Nanobody Side Chains on the Surface of AlpA

The surface covered by this nanobody was mostly helical, with adjoining loops, and mixed hydrophobic side chains with polar and charged ones. It belonged to the prophage CP4-57 regulatory protein AlpA, from Alphaproteobacteria. Every structure and binding effect described here was computed rather than measured.

Target sequence: MKIEDGRKTLATREDLKRMGINVSRTTLLRWELNGRFPRRIRMGGTSVAWFMSEIQDWLADRADERTRTHYAEY

Starting nanobody: EVQLLESGGGEVQPGGSLRLSCAASGFTVSDYQMSWYRQAPGKQREWVSVILTDGVTWYAESVKGRFTISRDNAKNTLYLQMSSLRAEDTAVYYCAKFDVYNYLDISIYWGQGTLVTVKP

A model of the two together, with the target as the first chain:
Amino acid sequence: MKIEDGRKTLATREDLKRMGINVSRTTLLRWELNGRFPRRIRMGGTSVAWFMSEIQDWLADRADERTRTHYAEY
Amino acid sequence: EVQLLESGGGEVQPGGSLRLSCAASGFTVSDYQMSWYRQAPGKQREWVSVILTDGVTWYAESVKGRFTISRDNAKNTLYLQMSSLRAEDTAVYYCAKFDVYNYLDISIYWGQGTLVTVKP
Repeated sequence: MKIEDGRKTLATREDLKRMGINVSRTTLLRWELNGRFPRRIRMGGTSVAWFMSEIQDWLADRADERTRTHYAEY
Repeated sequence: EVQLLESGGGEVQPGGSLRLSCAASGFTVSDYQMSWYRQAPGKQREWVSVILTDGVTWYAESVKGRFTISRDNAKNTLYLQMSSLRAEDTAVYYCAKFDVYNYLDISIYWGQGTLVTVKP
């Protein structure tokens, strides 16, 4: 059993892609700096990760915002 | 039409167990990212667990080791097995279906919720 099986709290960029968040590393960093995406955790060297709870809450918020924003932009 | 009907909530003593069910219609549960969220009175809704289309599961730190998300494709039903329940687990629990086509086109379908009360 992987140490991460069912117990993992940190998502990698590949995990984000699996969930439909498929953007470049540079785009993610820009979103984070602008406050539009949860901030990454630097794990040493070039390794980065995100708290899955923050990602899931962000997804729910984006869905709600998109519904409101889409109607308002019309 | 997408519908999600939660059931299985109720009152339970600390340390007890409950199994929540979310009966789905209008889509196949294994084709989508399915999640549980909860909302305690006066608090913001918070994520509890997710099962991805490939079967990989994730849990919020506060429930890890105590809750298990699963699905039964034959019954088209999502489950949350809850054990070692605590007072802070008291909340209305919601089943959610995510439609994520890309980061600009995210939709969520929510159930009506099922109340879990853990007595002090």

Numbering runs sequentially along each chain and follows no antibody scheme. All mutations were in the binder, and each mutant was built from and compared with the baseline, the best design up to that point.

The interface after L104F was plausibly as stable as before, and the baseline stayed. In CDR3, the leucine's backbone had hydrogen-bonded to target R66, whereas phenylalanine only grazed target R62. That bond apparently mattered little.

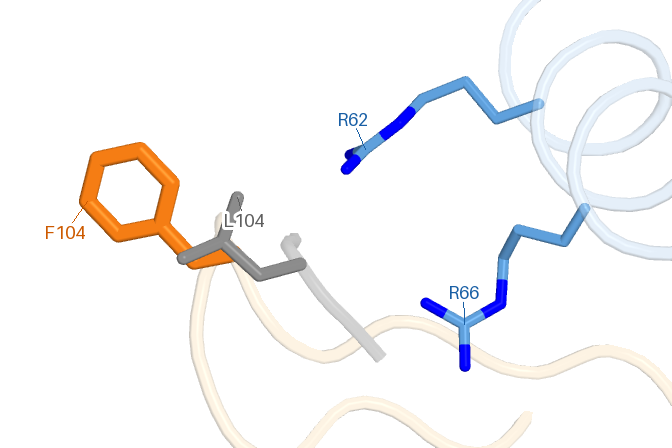
L104F near target R62 and R66, with the old side chain gray, the new one orange and target residues blue. Dashes in these pictures mark polar contacts in a single prediction; the text goes by what most predictions agree on, which may be fewer bonds.

Q33M was expected to improve binding greatly, and it became the baseline. This CDR1 glutamine had hydrogen-bonded to target Q56; methionine instead lay against target M19, while binder S35 took over bonding to Q56. The likely benefit was a hydrophobic contact gained without leaving the target's amide unpaired.

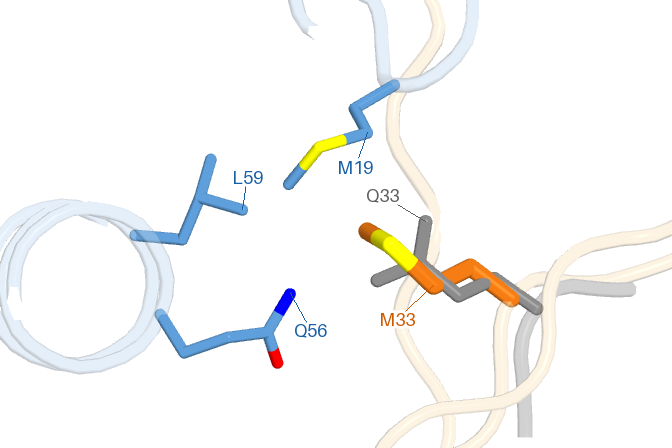
Q33M with target M19, Q56 and L59.

As for V50Y/F98V/N102Y, predicted binding was far looser. Binder V50 in CDR2 had rested on target M52 and Q56, while in CDR3, F98 had covered target L59 and N102 had brushed target G20. The mutant could not be placed reliably, so crowding at 50 and lost packing at 98 were only possible explanations.

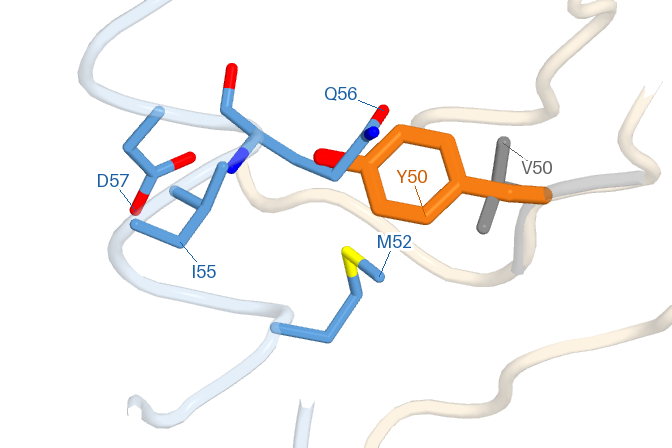
V50Y laid onto the baseline's pose, with target M52, I55, Q56 and D57.

Calculations indicated that M33N/Y103L/I108V disfavored complex formation. Asparagine traded the contact with target M19 for a hydrogen bond to the backbone of target R18. In CDR3, leucine lost a backbone bond to target G20 but reached target I21 and W58, and valine let go of target A60. Losing methionine was a plausible cause, though it was not isolated.

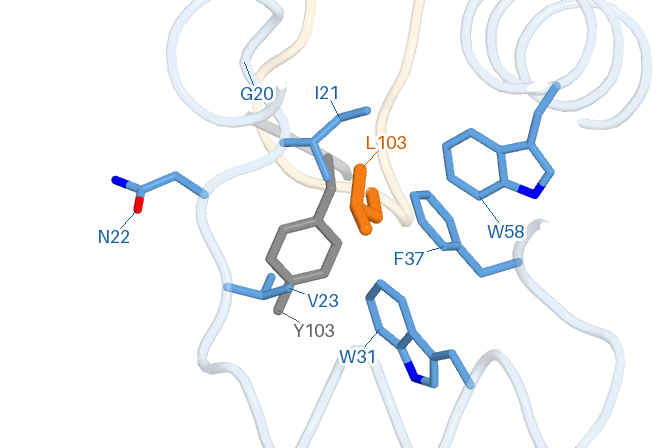
Y103L with target G20, I21, V23, W31 and W58.

With M33Q/W58F/D105Y applied, binding was predicted to go down. Glutamine still touched target M19, but phenylalanine in CDR2 lost target T9 and a hydrogen bond to the backbone of target L10. Tyrosine in CDR3 gave up the salt bridge to target R66 and found no lasting partner. Any of these could have contributed.

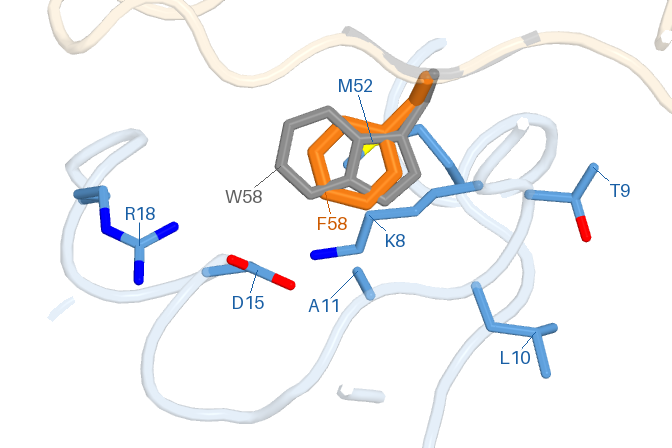
W58F with target K8, T9, L10, D15 and M52.

The computed verdict on V50T/L52E/I108Y was a probable large loss in affinity. The original hydrophobic side chains had covered target M52 and Q56, R18 and M19, and A60 and A63, respectively. No dependable pose emerged, although added polarity in CDR2 or bulk at 108 might have spoiled that packing.

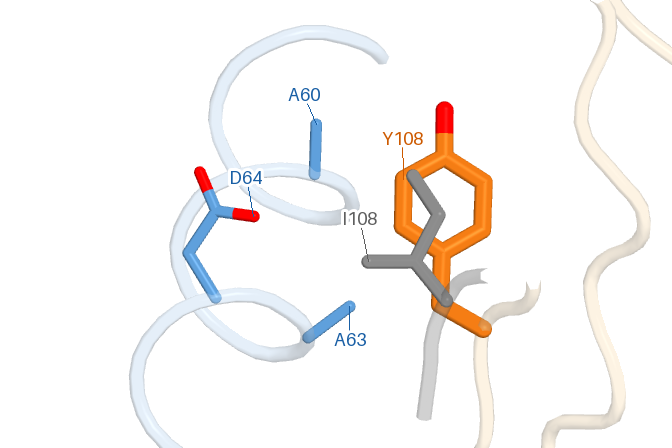
I108Y with target A60, A63 and D64.

The modelled interface after Y101P/I108V was plausibly more stable, and both mutations were carried forward. Neither residue at 101 held a steady target contact, so proline may have acted by shaping CDR3. The smaller valine kept target A63 and released A60, which binder F98 picked up, while binder I106 gained contact with target W58.

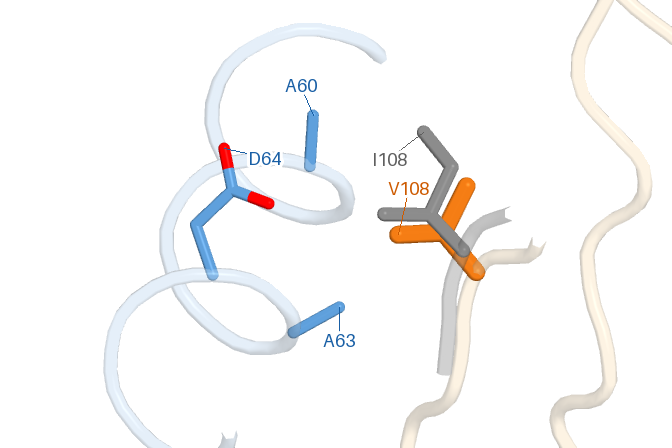
I108V with target A60, A63 and D64.

F98H was expected to weaken binding. Phenylalanine had lain across target L59 and A60, whereas histidine hydrogen-bonded to target Q56, which lost its bond to binder W47. Exchanging one polar partner for another apparently did not repay the lost hydrophobic packing.

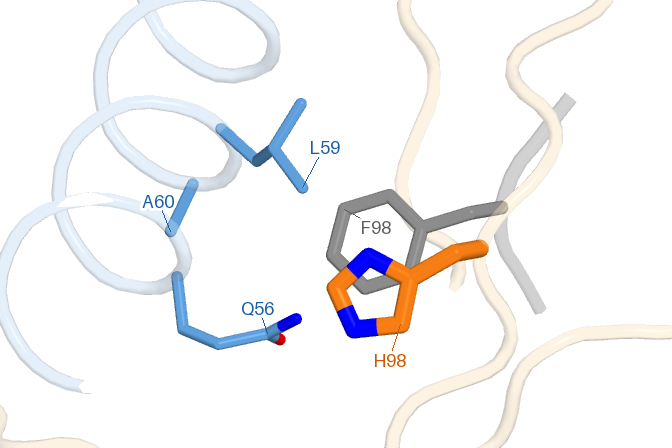
F98H with target Q56, L59 and A60.

For V56G/Y59F/Y103F, predicted binding was tighter, and this mutant became the baseline. In CDR2, position 56 only skimmed the target before and after, while F59 kept a backbone bond to target K8 and added target D5 and G6. Binder F103 lost the backbone bond to target G20 but added I21 and W58 to its target neighbors V23 and W31. Removing the hydroxyls may have improved packing, but no mutation could be credited alone.

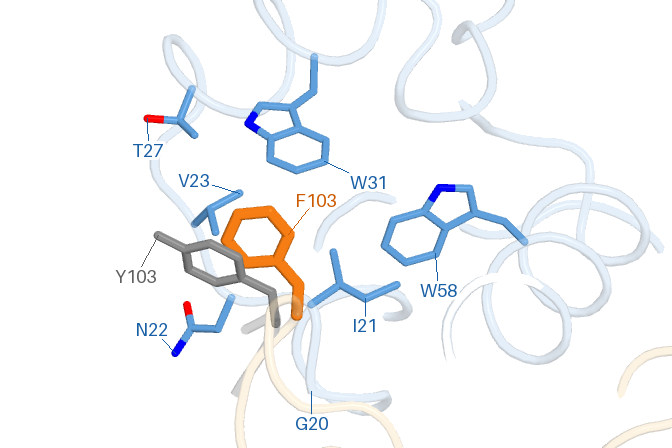
Y103F with target G20, I21, V23, W31 and W58.

Calculations indicated that M33E/F59Y/F103Y worked against complex formation. Both tyrosines resumed their earlier contacts. Glutamate left target M19 to hydrogen-bond with target Q56, and binder Y37 lost contacts with target Q56 and A60. This fitted a preference for a nonpolar residue at 33, although the reversions may have shared the cost.

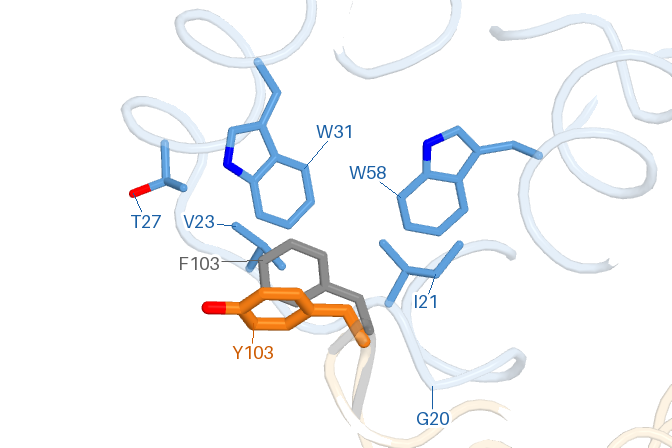
F103Y with target G20, I21, V23, W31 and W58.

With L52Y applied, modelled binding went down. Tyrosine kept leucine's contact with target M19 and added packing and a hydrogen bond at target R18. However, binder Y37 lost a bond to target Q56, and packing on target L10 and I21 diminished, suggesting that the larger ring shifted the wider interface.

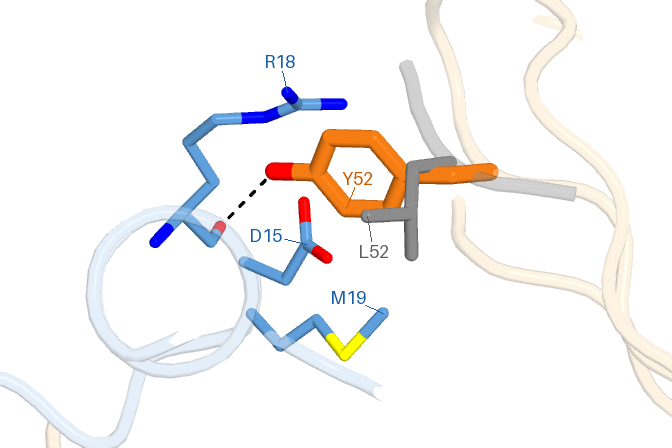
L52Y with target D15, R18 and M19.

D105E probably made no real difference to predicted affinity. Aspartate had formed a salt bridge with target R66, which the longer glutamate scarcely touched. The bridge therefore seemed dispensable, at least with a negative charge still nearby.

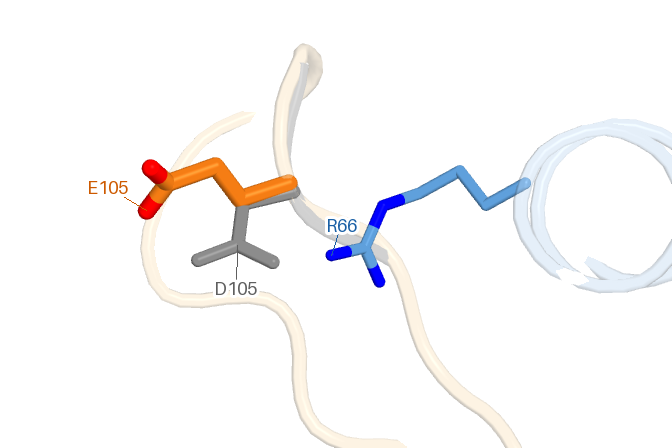
D105E with target R66.

The modelled interface after F59S/F103Y/S107R was plausibly as stable as the baseline's. Serine lost target D5 and G6 but kept the backbone bond to target K8, and tyrosine traded some packing for the bond to target G20. In CDR3, arginine replaced a serine that had grazed target A63, bringing like charge near target R66. The contacts did not explain why these changes cost so little.

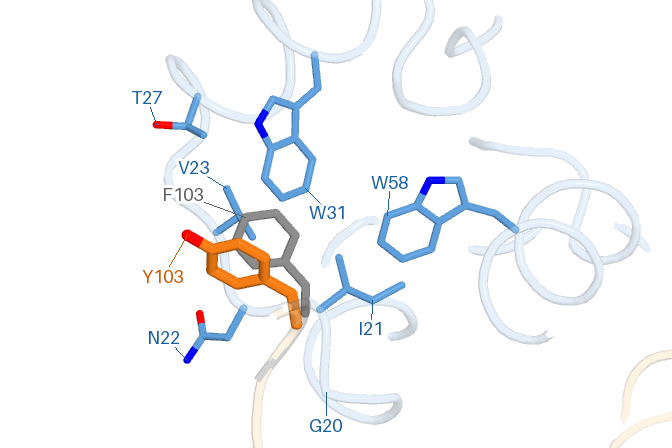
F103Y with target G20, I21, V23, W31 and W58.

V50Y/T57R was expected to weaken binding greatly. Tyrosine kept target M52 and Q56 and reached M19, which binder L52 no longer touched. Arginine in CDR2 rested on target D5 without threonine's hydrogen bond to that residue's backbone. Crowding at 50 was again plausible, but tyrosine was not tested alone.

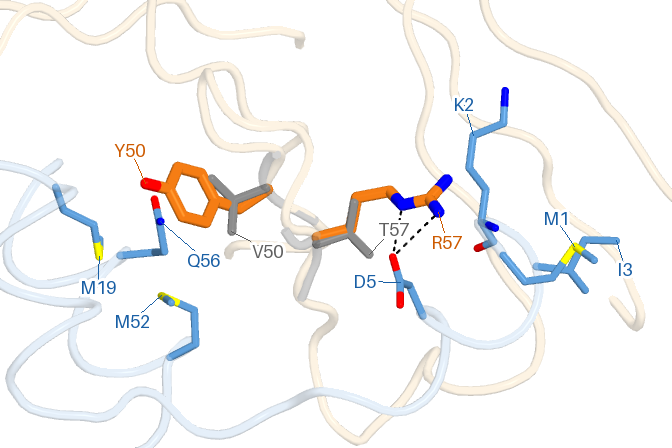
V50Y/T57R with target D5, M19, M52 and Q56.

Calculations indicated that W58F/F103Y was neutral toward complex formation. Phenylalanine lost target T9 and the bond to target L10 but retained the remaining packing. Tyrosine again exchanged target I21 and W58 for the backbone bond to target G20, apparently a fair trade.

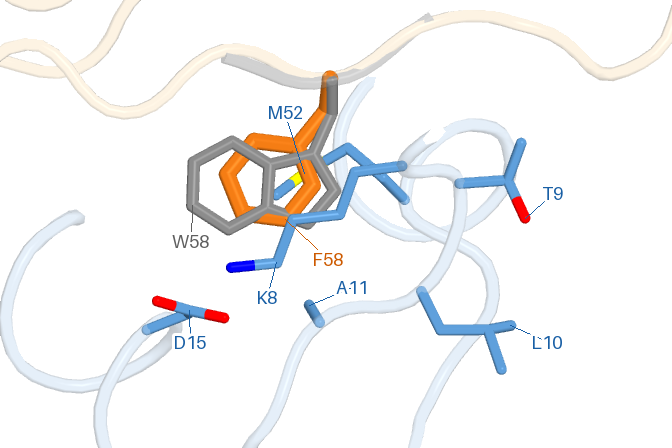
W58F with target K8, T9, L10, D15 and M52.

With W58F alone, predicted binding stayed flat, and the baseline kept tryptophan. The smaller ring still covered target K8, L10, D15 and M52, so the indole's hydrogen bond seemed unnecessary. This pointed to the other mutations as the likelier source of the loss in M33Q/W58F/D105Y.

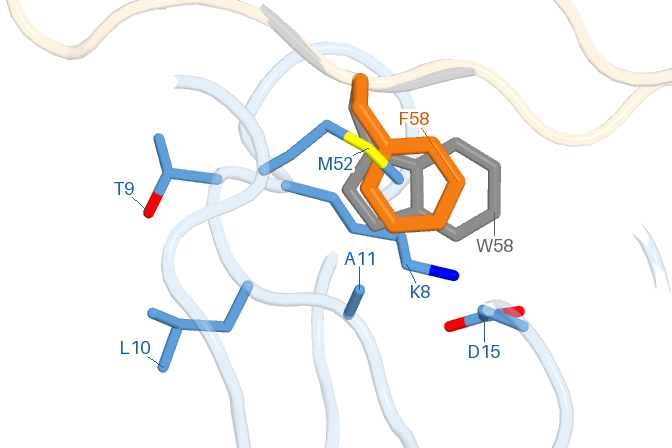
W58F among target K8, T9, L10, A11, D15 and M52.

The computed reading of D54W/W58E was a probable large loss in affinity. It removed the CDR2 aspartate paired with target R18 and replaced a broadly packed ring with an acid near target D15. Lost packing and charge repulsion were reasonable suspects, but no trustworthy pose was available to check them.

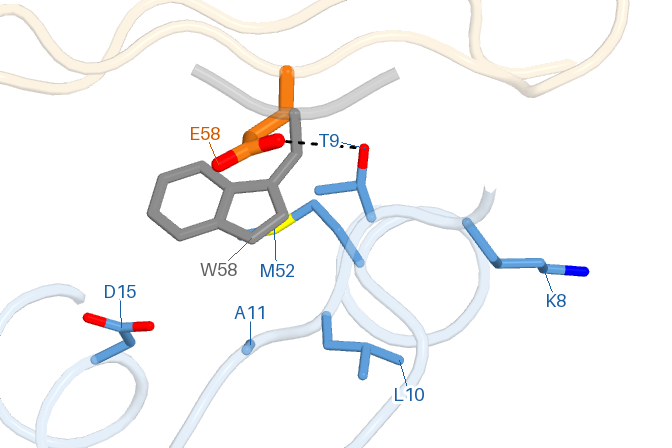
W58E with target K8, L10, D15 and M52.

The modelled interface after W58Y/D105W was plausibly far less stable. Tyrosine hydrogen-bonded to target D15 instead of the L10 backbone and lost target T9, while tryptophan lay against target R66 without a salt bridge. The added hydroxyl or the bulky, uncharged residue at 105 might have been responsible; the contacts did not account for the size of the loss.

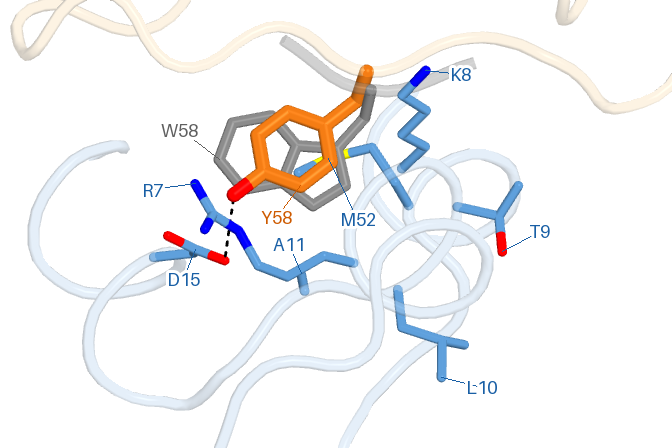
W58Y with target K8, T9, L10, D15 and M52.

S35N/T57Y/I106E was expected to weaken binding. Asparagine in CDR1 still bonded to target Q56, although binder Y37 shifted toward target D57. Tyrosine exchanged the bond to target D5 for contact with target G6. In CDR3, isoleucine had nestled among target W58, L59, R62 and A63, whereas glutamate kept only R62, forming a salt bridge that perhaps could not replace the hydrophobic packing.

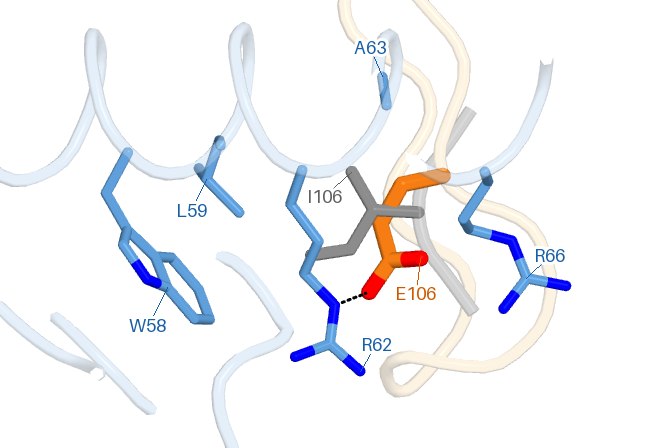
I106E with target W58, L59, R62 and A63.

The best design overall carried Q33M/V56G/Y59F/Y101P/Y103F/I108V and was predicted to bind far better than the start.

Final nanobody: EVQLLESGGGEVQPGGSLRLSCAASGFTVSDYMMSWYRQAPGKQREWVSVILTDGGTWFAESVKGRFTISRDNAKNTLYLQMSSLRAEDTAVYYCAKFDVPNFLDISVYWGQGTLVTVKP

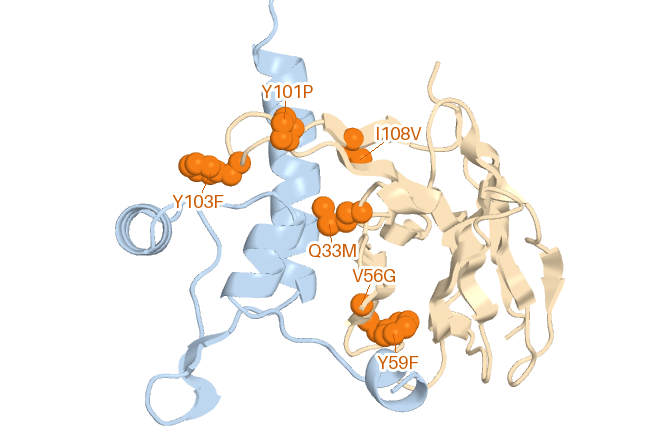
The final complex, with the target pale blue, the binder pale orange and side chains that differ from the start as orange spheres.

Overall, the predictions favored well-fitted hydrophobic side chains. Single mutations gave the clearest evidence, supporting binder M33 and L52 against target M19, and binder F98 against target L59 and A60. Binder position 58 accepted tryptophan or phenylalanine, and 103 appeared to accept phenylalanine or tyrosine beside target V23 and W31. Combined mutations suggested, less firmly, a small nonpolar residue at 50, a hydrophobic one at 106, and proline at 101 together with valine at 108.

Around this packing, the favored design paired target Q56 with binder S35 and framework residues Y37 and W47, and set binder D54 and D105 opposite target R18 and R66. The predictions argued against polar replacements at 33 and 98 and a bulky ring at 52. From combinations only, they also disfavored tyrosine at 50, acids at 58 and 106, and aromatic residues at 54 and 105. A new hydrogen bond or salt bridge was generally no predicted gain when it displaced hydrophobic packing.